The target is a STAS domain-containing protein from Neptunomonas, or possibly one domain of it.

Target sequence: MSASLQLIDIAEGGQRIFIESDLLFSSVIAVREAAEKAISDAQADCVIDFSRVNQADSSALSFCLCCMRLAKRLNKTLAFECLPADMASISDLVGLDHFSSNQAESGY

Starting minibinder: SESLKEELYEAIRQAANVIGEKPADLVLVLAEEVIEQGKTKGLSEEELDKRLKKLIEIIKKEIEKAKQ

Predicted complex (target, then binder):
Amino acid sequence: MSASLQLIDIAEGGQRIFIESDLLFSSVIAVREAAEKAISDAQADCVIDFSRVNQADSSALSFCLCCMRLAKRLNKTLAFECLPADMASISDLVGLDHFSSNQAESGY
Amino acid sequence: SESLKEELYEAIRQAANVIGEKPADLVLVLAEEVIEQGKTKGLSEEELDKRLKKLIEIIKKEIEKAKQ
């Protein structure tokens, strides 16, 4: 068992969520569950920070999409920072605008 | 295309057998978003099929790595 993320409170009840685990099909479900709980519990905007992620596969994109859909349902703002190059590459290949390598943030 | 959708569902079925149903559901989430973004951009069916084929290739490689 390993910690999958770290929460740092930010102004006005928001949270910065550091992903501290690989984002692979083998690990992503636990990370998703923890991140979605953090988004649900936050009182304001959330930022997911990928700077501590070592390995990511396509499940990382699915993870982001699930988090984005949850935030939209809860009418909360969610941004992504420090996206790994692997995620940006896959996103470009399959045509997702959310995670373009030339954009530093994503939001609805 | 219908044949590419069949290939996608087969990949999801194989993923569920190897890595579990919850991770396999994430493949569907990604595929649906790729389709929706393509529709929003007005891509031809041929252009959308190329993106889906690339996604399926990526998923198959990732599932193969998971078997090891």
């Amino acid at each position: 068992m390993s910690a999958s993320l770290q929460l740092i409170d930010i102004a006005e009840g928001g949270q910065r969520i550091f992903i501290e685990s690989d984002l692979l099909f083998s690990s992503v479900i636990a990370v998703r569950e923890a991140a979605e709980k953090a988004i649900s519990d936050a009182q304001a905007d959330c930022v997911i920070d990928f700077s501590r992620v070592n390995q990511a596969d396509s499940s990382a994109l699915s993870f982001c999409l699930c988090c984005m859909r949850l935030a939209k349902r809860l009418n909360k703002t969610l941004a992504f920072e420090c996206l790994p190059a692997d995620m940006a590459s896959i996103s470009d290949l399959v045509g997702l605008d959310h995670f373009s390598s030339n954009q530093a943030e994503s939001g609805y | 295309s219908e044949s590419l959708k069949e290939e996608l569902y087969e990949a999801i079925r194989q993923a569920a057998n190897v890595i579990g149903e919850k991770p396999a559901d994430l493949v569907l989430v990604l595929a649906e978003e790729v389709i929706e973004q393509g529709k929003t951009k007005g891509l031809s069916e041929e252009e959308l099929d190329k993106r889906l084929k690339k996604l399926i290739e990526i998923i198959k490689k990732e599932i193969e790595k998971a078997k090891q």

Every structure and every effect on binding described here was predicted by a model, and none was measured.

## Mutant 1: Pro23Glu

Pro23Glu scored above the starting design and became the current lead. In the binder's second helix, the proline had touched only the target's Ile29. Glutamate kept that contact and also reached the target's Phe25, although binder Ile59 lost touch with that ring. No salt bridge formed, so the benefit may have come from the longer side chain's reach rather than its charge.

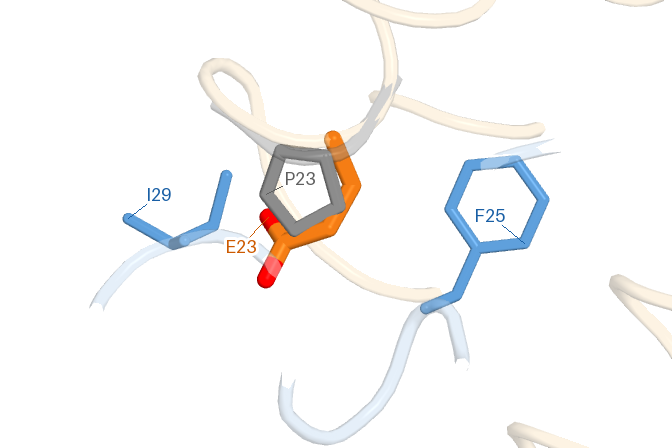
Pro23Glu beside target Phe25 and Ile29, with the old side chain in gray, the new one in orange and target residues in blue. In every panel, a dashed line is a polar contact in that particular model; some don't hold up in repeat predictions, and the text doesn't count them.

## Mutant 2: Gln37Arg

With Gln37Arg, the design scored level with the current lead, which stayed in place. Further along the second helix, glutamine had rested against the target's Leu96 and His98. Arginine did the same and added a salt bridge to Asp97 and a hydrogen bond to His98. Such bonds to a loop may gain little because they compete with water.

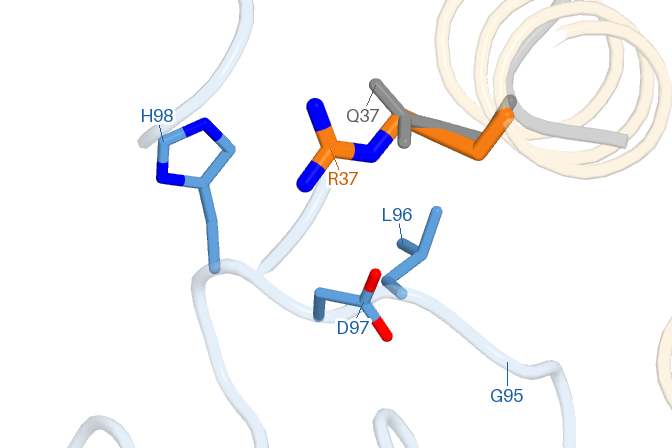
Gln37Arg with target Gly95, Leu96, Asp97 and His98.

## Mutant 3: Val34Tyr

The Val34Tyr mutant scored below the current lead and was dropped. Tyrosine kept this second-helix valine's contacts with target Val94 and Leu96 and added a hydrogen bond to the Val94 backbone. Binder Ile58 also reached target Leu93, but binder Glu33, Gln37 and Arg51 lost their packing against Leu96, His98 and Gly95, respectively. The large ring probably crowded its neighbors away from this target loop.

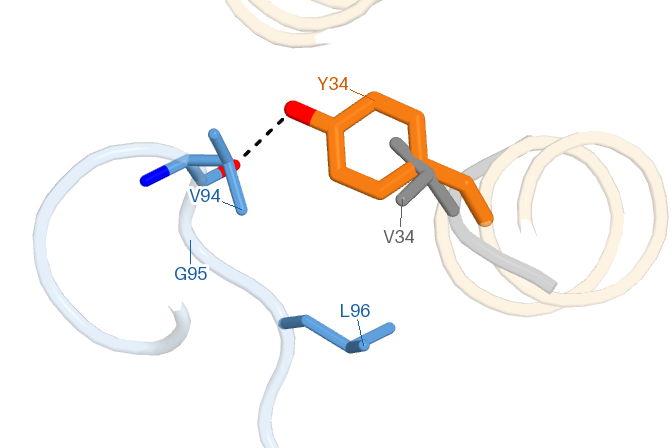
Val34Tyr with target Val94, Gly95 and Leu96.

## Mutant 4: Arg51Ala and Glu62Ala

Together, Arg51Ala and Glu62Ala scored below the current lead, and neither was kept. Both sat in the binder's third helix. Alanine at 51 still touched target Val94 but lost the arginine's packing and backbone hydrogen bond at Gly95. Alanine at 62 kept only target Phe25, giving up hydrogen bonds to the side chain and backbone of Ser58. Removing a negative charge beside the target's Asp57 apparently did not make up for these losses, though either mutation could have been responsible.

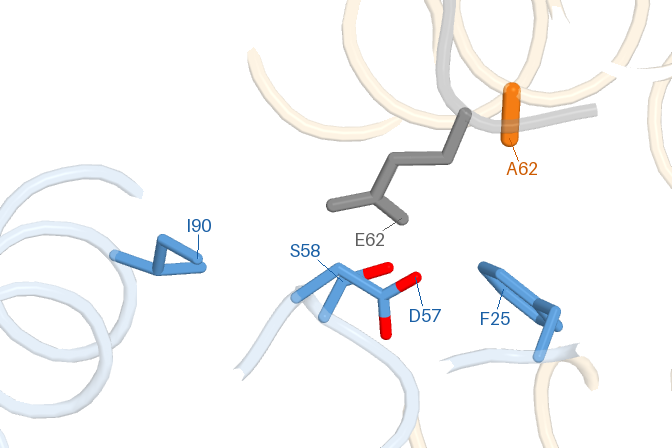
Glu62Ala with target Phe25, Asp57, Ser58 and Ile90.

## Mutant 5: Glu23Gln and Leu26Tyr

This mutant combined Glu23Gln with Leu26Tyr and scored below the current lead, so it was set aside. Glutamine kept the packing on target Phe25 and Ile29 and added a hydrogen bond to the Phe25 backbone. One helical turn away, leucine had lain against target Val28, Ile29, Arg32 and Ser62. Tyrosine retained these, reached Ser59 and Phe63, and hydrogen-bonded to Arg32. The added contacts did not explain the result, though a bulkier, more polar ring may have fitted the leucine's site poorly.

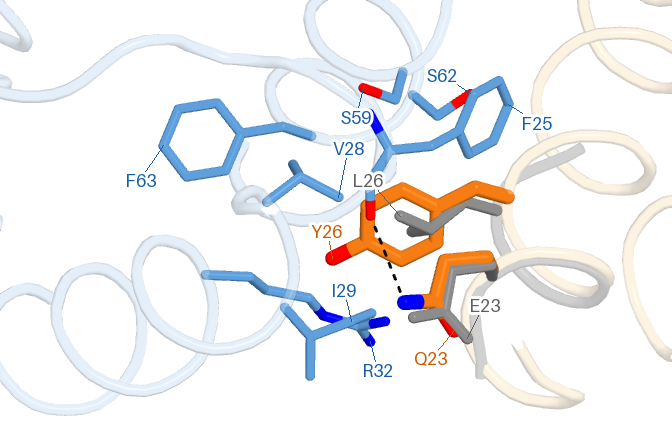
Leu26Tyr and Glu23Gln with target Phe25, Val28, Ile29, Arg32, Ser59, Ser62 and Phe63.

## Mutant 6: Leu26Ser and Arg51Thr

Pairing Leu26Ser with Arg51Thr gave a design that scored below the current lead and went no further. Serine kept the backbone hydrogen bond to target Ser62 and formed another to Arg32, but all of the leucine's packing disappeared. Threonine at 51, like alanine earlier, touched target Val94 and no longer reached Gly95. Uncovering the target's hydrophobic Val28 and Ile29 was a plausible cost, although it could not be separated from the loss of the arginine.

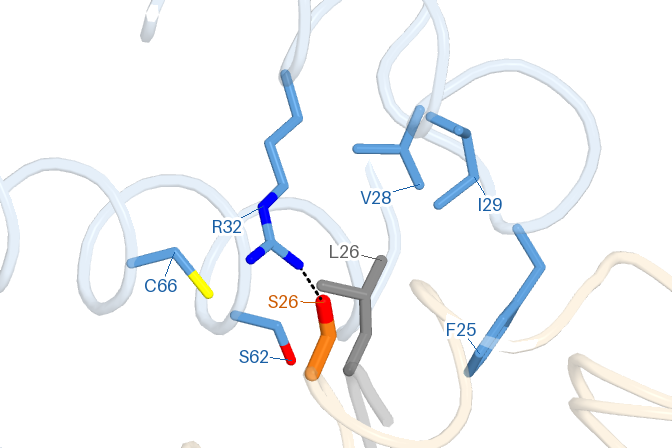
Leu26Ser with target Phe25, Val28, Ile29, Arg32, Ser62 and Cys66.

## Mutant 7: Lys22Arg and Leu30Gly

The mutant carrying Lys22Arg and Leu30Gly scored below the current lead and was discarded. Arginine reproduced the lysine's packing on target Ile29 and its salt bridge to target Glu33. Glycine made a backbone hydrogen bond to target Ser62 but lost the leucine's packing on Ser58 and Leu61, and binder Gln37 came away from Leu96. Glycine was the likelier cause, since it would leave a gap in the interface and tends to destabilize a helix.

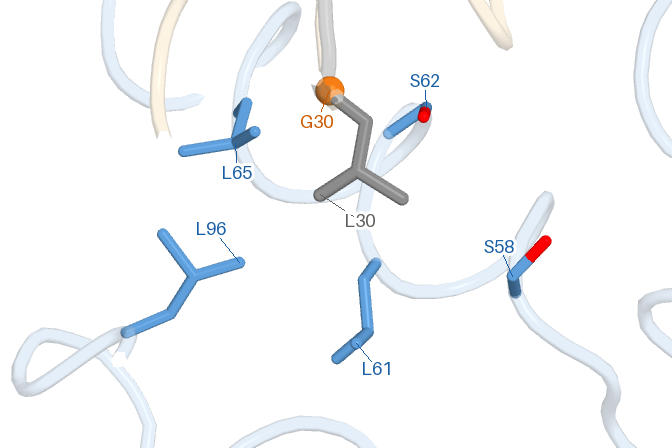
Leu30Gly with target Ser58, Leu61, Ser62, Leu65 and Leu96.

## Mutant 8: Lys41Asn

Lys41Asn scored about the same as the current lead and was not adopted. Late in the second helix, lysine had made a salt bridge to target Asp97 and a hydrogen bond to the Gly95 backbone. The shorter asparagine only grazed Asp97, and binder Glu33 lost its packing on His98. As at position 37, a charge pair with Asp97 seemed to add little to predicted binding.

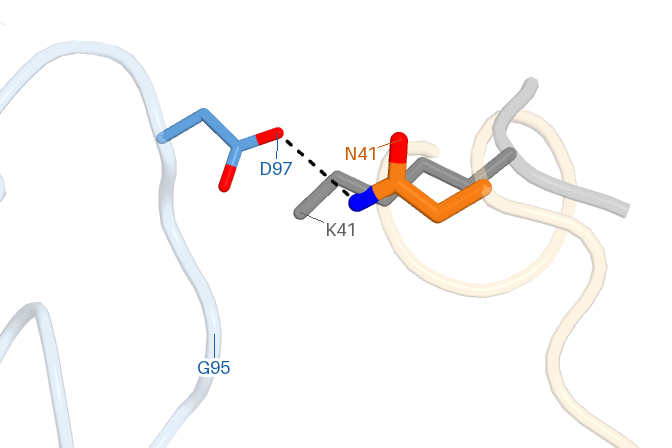
Lys41Asn with target Gly95 and Asp97.

## Mutant 9: Ile19Leu and Glu62Asp

Made together, Ile19Leu and Glu62Asp scored above the current lead, and this mutant took its place. Leucine, in the first helix, touched target Phe25 as isoleucine had. Aspartate stopped packing on target Ser58 but kept both hydrogen bonds to it and remained near the like charge of Asp57.

Elsewhere, binder Ile63 and Ala66 gained contact with Phe25, and binder Ile58 met target Ile90. The shorter acid may have let the third helix settle closer, but neither mutation was tested alone.

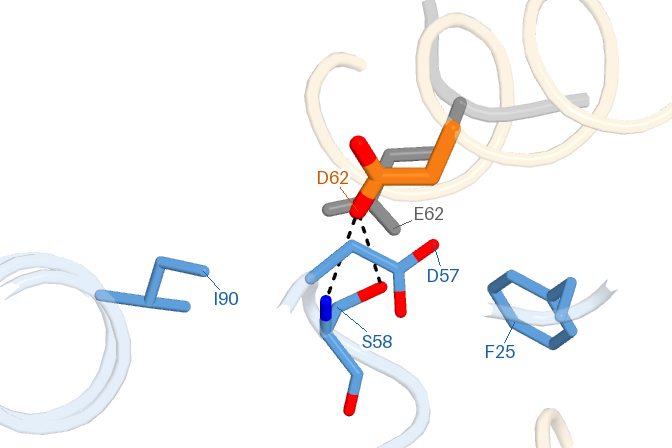
Glu62Asp with target Phe25, Asp57, Ser58 and Ile90.

## Mutant 10: Ile12Val

After Ile12Val, the design scored on a par with the current lead, and isoleucine was retained. Neither side chain at this first-helix position made steady contact with the target. Trimming a methyl group away from the interface apparently mattered little.

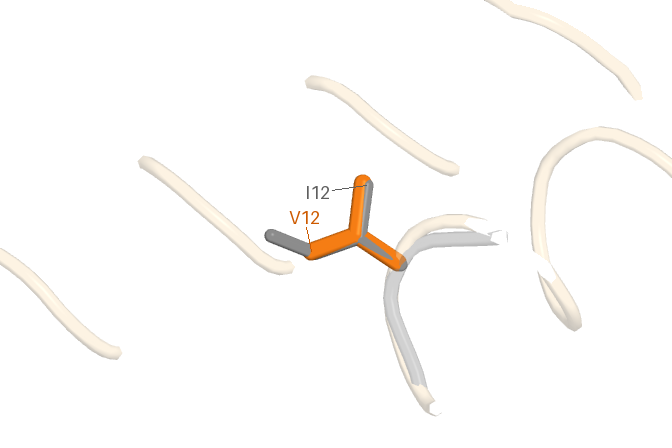
Ile12Val, with no target residue near enough to be drawn.

## Mutant 11: Val29Glu

Val29Glu scored below the current lead and was not carried forward. This second-helix valine had packed against the target's Leu65 and Cys66, whereas glutamate only brushed Ser62, Cys66 and Arg69. The binder also lost Glu32's salt bridge to Arg69, Leu26's contact with Val28 and Ala66's contact with Phe25. A charge on this nonpolar patch probably unsettled the surrounding fit, even with the positive Arg69 close by.

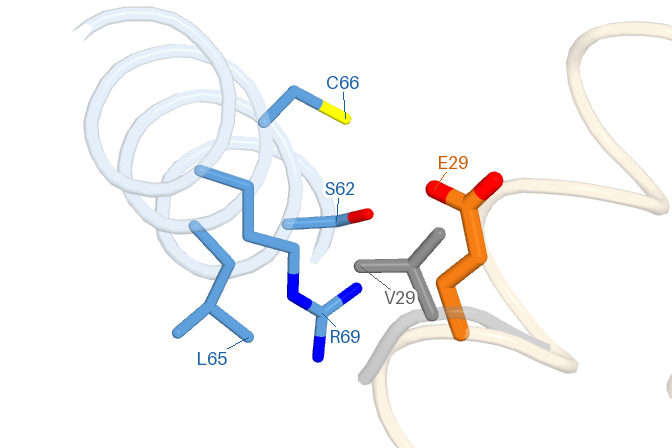
Val29Glu with target Ser62, Leu65, Cys66 and Arg69.

## Mutant 12: Ala66Asp

With Ala66Asp, the binder scored below the current lead, so alanine stayed. Near the end of the third helix, it had lain against target Phe25 and Ser26. Aspartate hydrogen-bonded to the backbones of both, but stopped packing on Phe25 and brought another negative charge near target Asp57. Binder Leu26 lost contact with Val28, while binder Arg51 regained its hydrogen bond to Gly95. Lost packing and charge repulsion may have outweighed the new bonds.

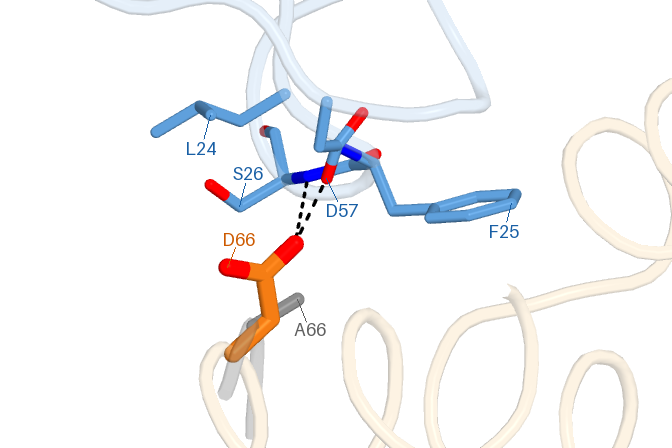
Ala66Asp with target Leu24, Phe25, Ser26 and Asp57.

## Mutant 13: Glu33Gln

Changing the binder's second helix by Glu33Gln produced a mutant that scored even with the current lead and did not replace it. Glutamine kept the packing on target Leu65 and Leu96, exchanged the salt bridge to Arg69 for a hydrogen bond, and lost contact with His98. The negative charge thus appeared dispensable when the side chain's shape and polarity were preserved.

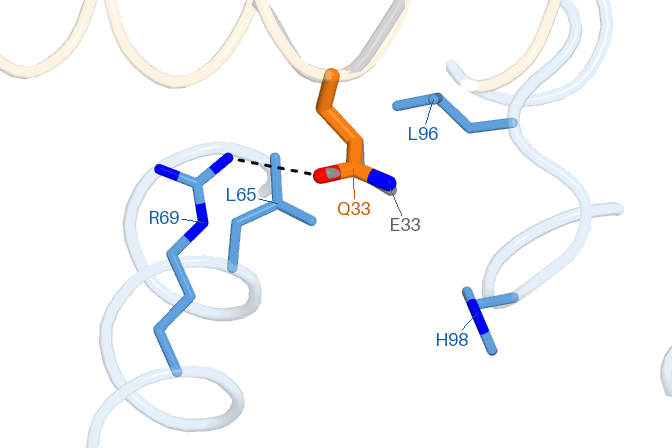
Glu33Gln with target Leu65, Arg69, Leu96 and His98.

## Mutant 14: Leu30Phe and Val34Ala

In combination, Leu30Phe and Val34Ala scored much the same as the current lead, which was kept. Phenylalanine extended the leucine's contacts from target Ser58 and Leu61 to Ile90, Val94 and Leu96, while alanine still touched Val94 and Leu96. Binder Gln37 and Arg51 gained hydrogen bonds to the backbone of the target loop. In exchange, the binder lost Glu32's bridge to Arg69, Ile63's contact with Phe25 and Ala66's with Ser26. The smaller residue may have made room for the larger, with gains and losses balancing.

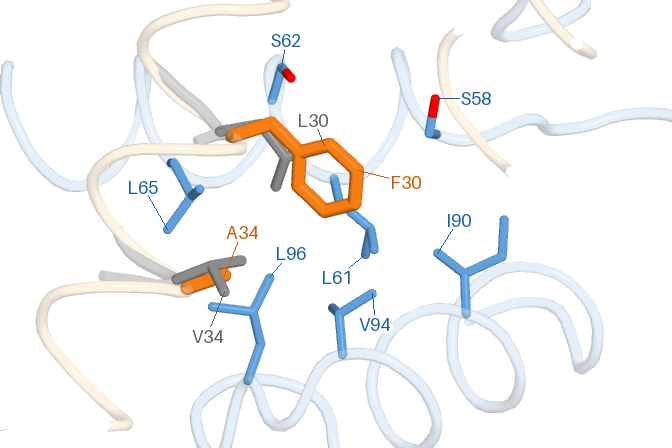
Leu30Phe and Val34Ala with target Ser58, Leu61, Ser62, Leu65, Ile90, Val94 and Leu96.

## Mutant 15: Glu32Trp and Lys41His

Glu32Trp with Lys41His scored neither clearly above nor below the current lead, and both were left out. Tryptophan, in the second helix, replaced a salt bridge to target Arg69 with a glancing contact. Histidine made a hydrogen bond to target Asp97 in place of the lysine's salt bridge and its bond to Gly95. Giving up both charge pairs at no evident cost suggested that neither was essential.

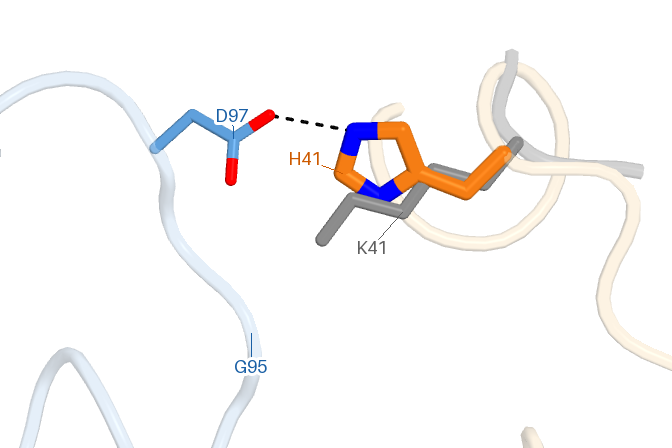
Lys41His with target Gly95 and Asp97.

## Mutant 16: Lys5Ile and Lys54Arg

The pair Lys5Ile and Lys54Arg scored above the current lead and became the new one. Position 5, in the first helix, had no steady target contact before or after. In the third helix, arginine kept the lysine's packing on target Leu93 and added a hydrogen bond to its backbone, a natural partner for a guanidinium group. That bond was the visible candidate for the gain, but an indirect effect of the isoleucine could not be excluded.

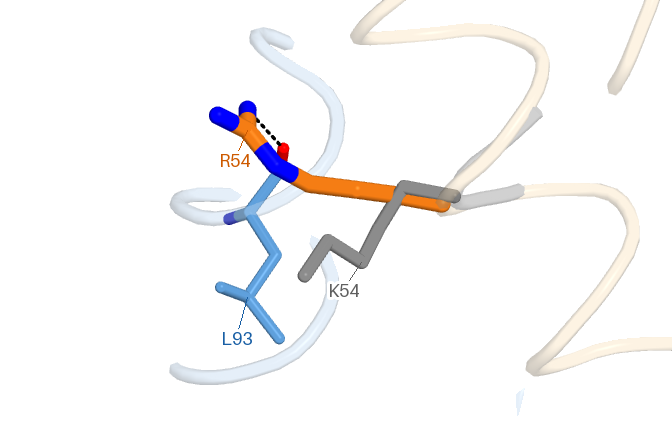
Lys54Arg with target Leu93.

## Mutant 17: Lys41Met and Ala66Lys

Combining Lys41Met with Ala66Lys yielded a mutant that scored below the current lead and was not kept. Methionine lost the lysine's bonds to target Gly95 and Asp97 and made no steady contact. Lysine at 66 touched target Ser26 but no longer Phe25. Since position 41 had tolerated other replacements, position 66 was the likelier cause. Residues of either charge had now lost the Phe25 packing there, suggesting that a small nonpolar side chain fitted best.

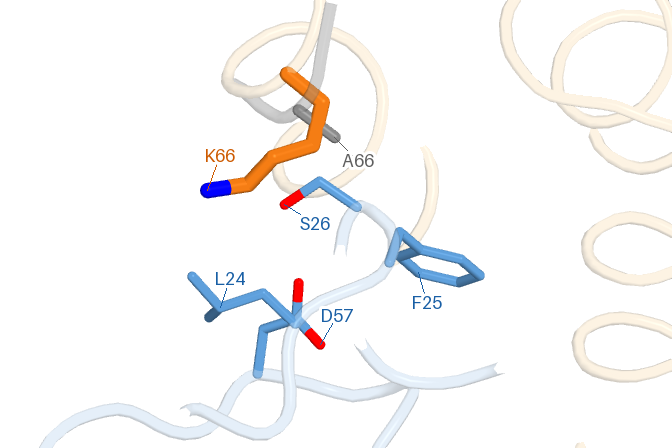
Ala66Lys with target Leu24, Phe25, Ser26 and Asp57.

## What the predictions favored

The best design was mutant 16, which carried Lys5Ile, Ile19Leu, Pro23Glu, Lys54Arg and Glu62Asp. It scored far above the starting design, and its interface was predicted with confidence.

Final sequence: SESLIEELYEAIRQAANVLGEKEADLVLVLAEEVIEQGKTKGLSEEELDKRLKRLIEIIKKDIEKAKQ

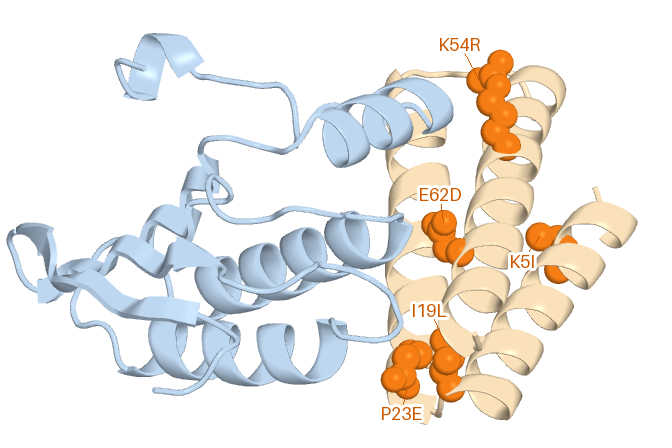
The whole final complex, with the target in pale blue, the binder in pale orange and side chains that differ from the start as orange spheres.

The predictions favored close packing around the target's Phe25, supplied by binder Leu19, Glu23, Val27, Asp62, Ile63 and Ala66. Glutamate did better than proline at 23, and alanine appeared preferable to a charged residue at 66.

Along the second helix, they favored hydrophobic side chains of fitting size: leucine at 26 against target Val28 and Ile29, valine at 29 against Leu65 and Cys66, leucine at 30 against Leu61, and valine at 34 against Val94 and Leu96. Phenylalanine at 30 was tolerated alongside alanine at 34.

The favored polar residues reached the target's backbone, with Asp62 bonding to Ser58, and Arg51 and Arg54 to Gly95 and Leu93. The evidence for these, as for Leu26 and Leu30, came from paired mutations. Salt bridges to target Arg69 and Asp97 seemed optional, leaving binder positions 32, 33, 37 and 41 some freedom.

The predictions argued against a charge at 29 or 66, tyrosine at 34, and probably serine or tyrosine at 26 and glycine at 30. Above all, they disfavored trading snug hydrophobic packing for extra hydrogen bonds.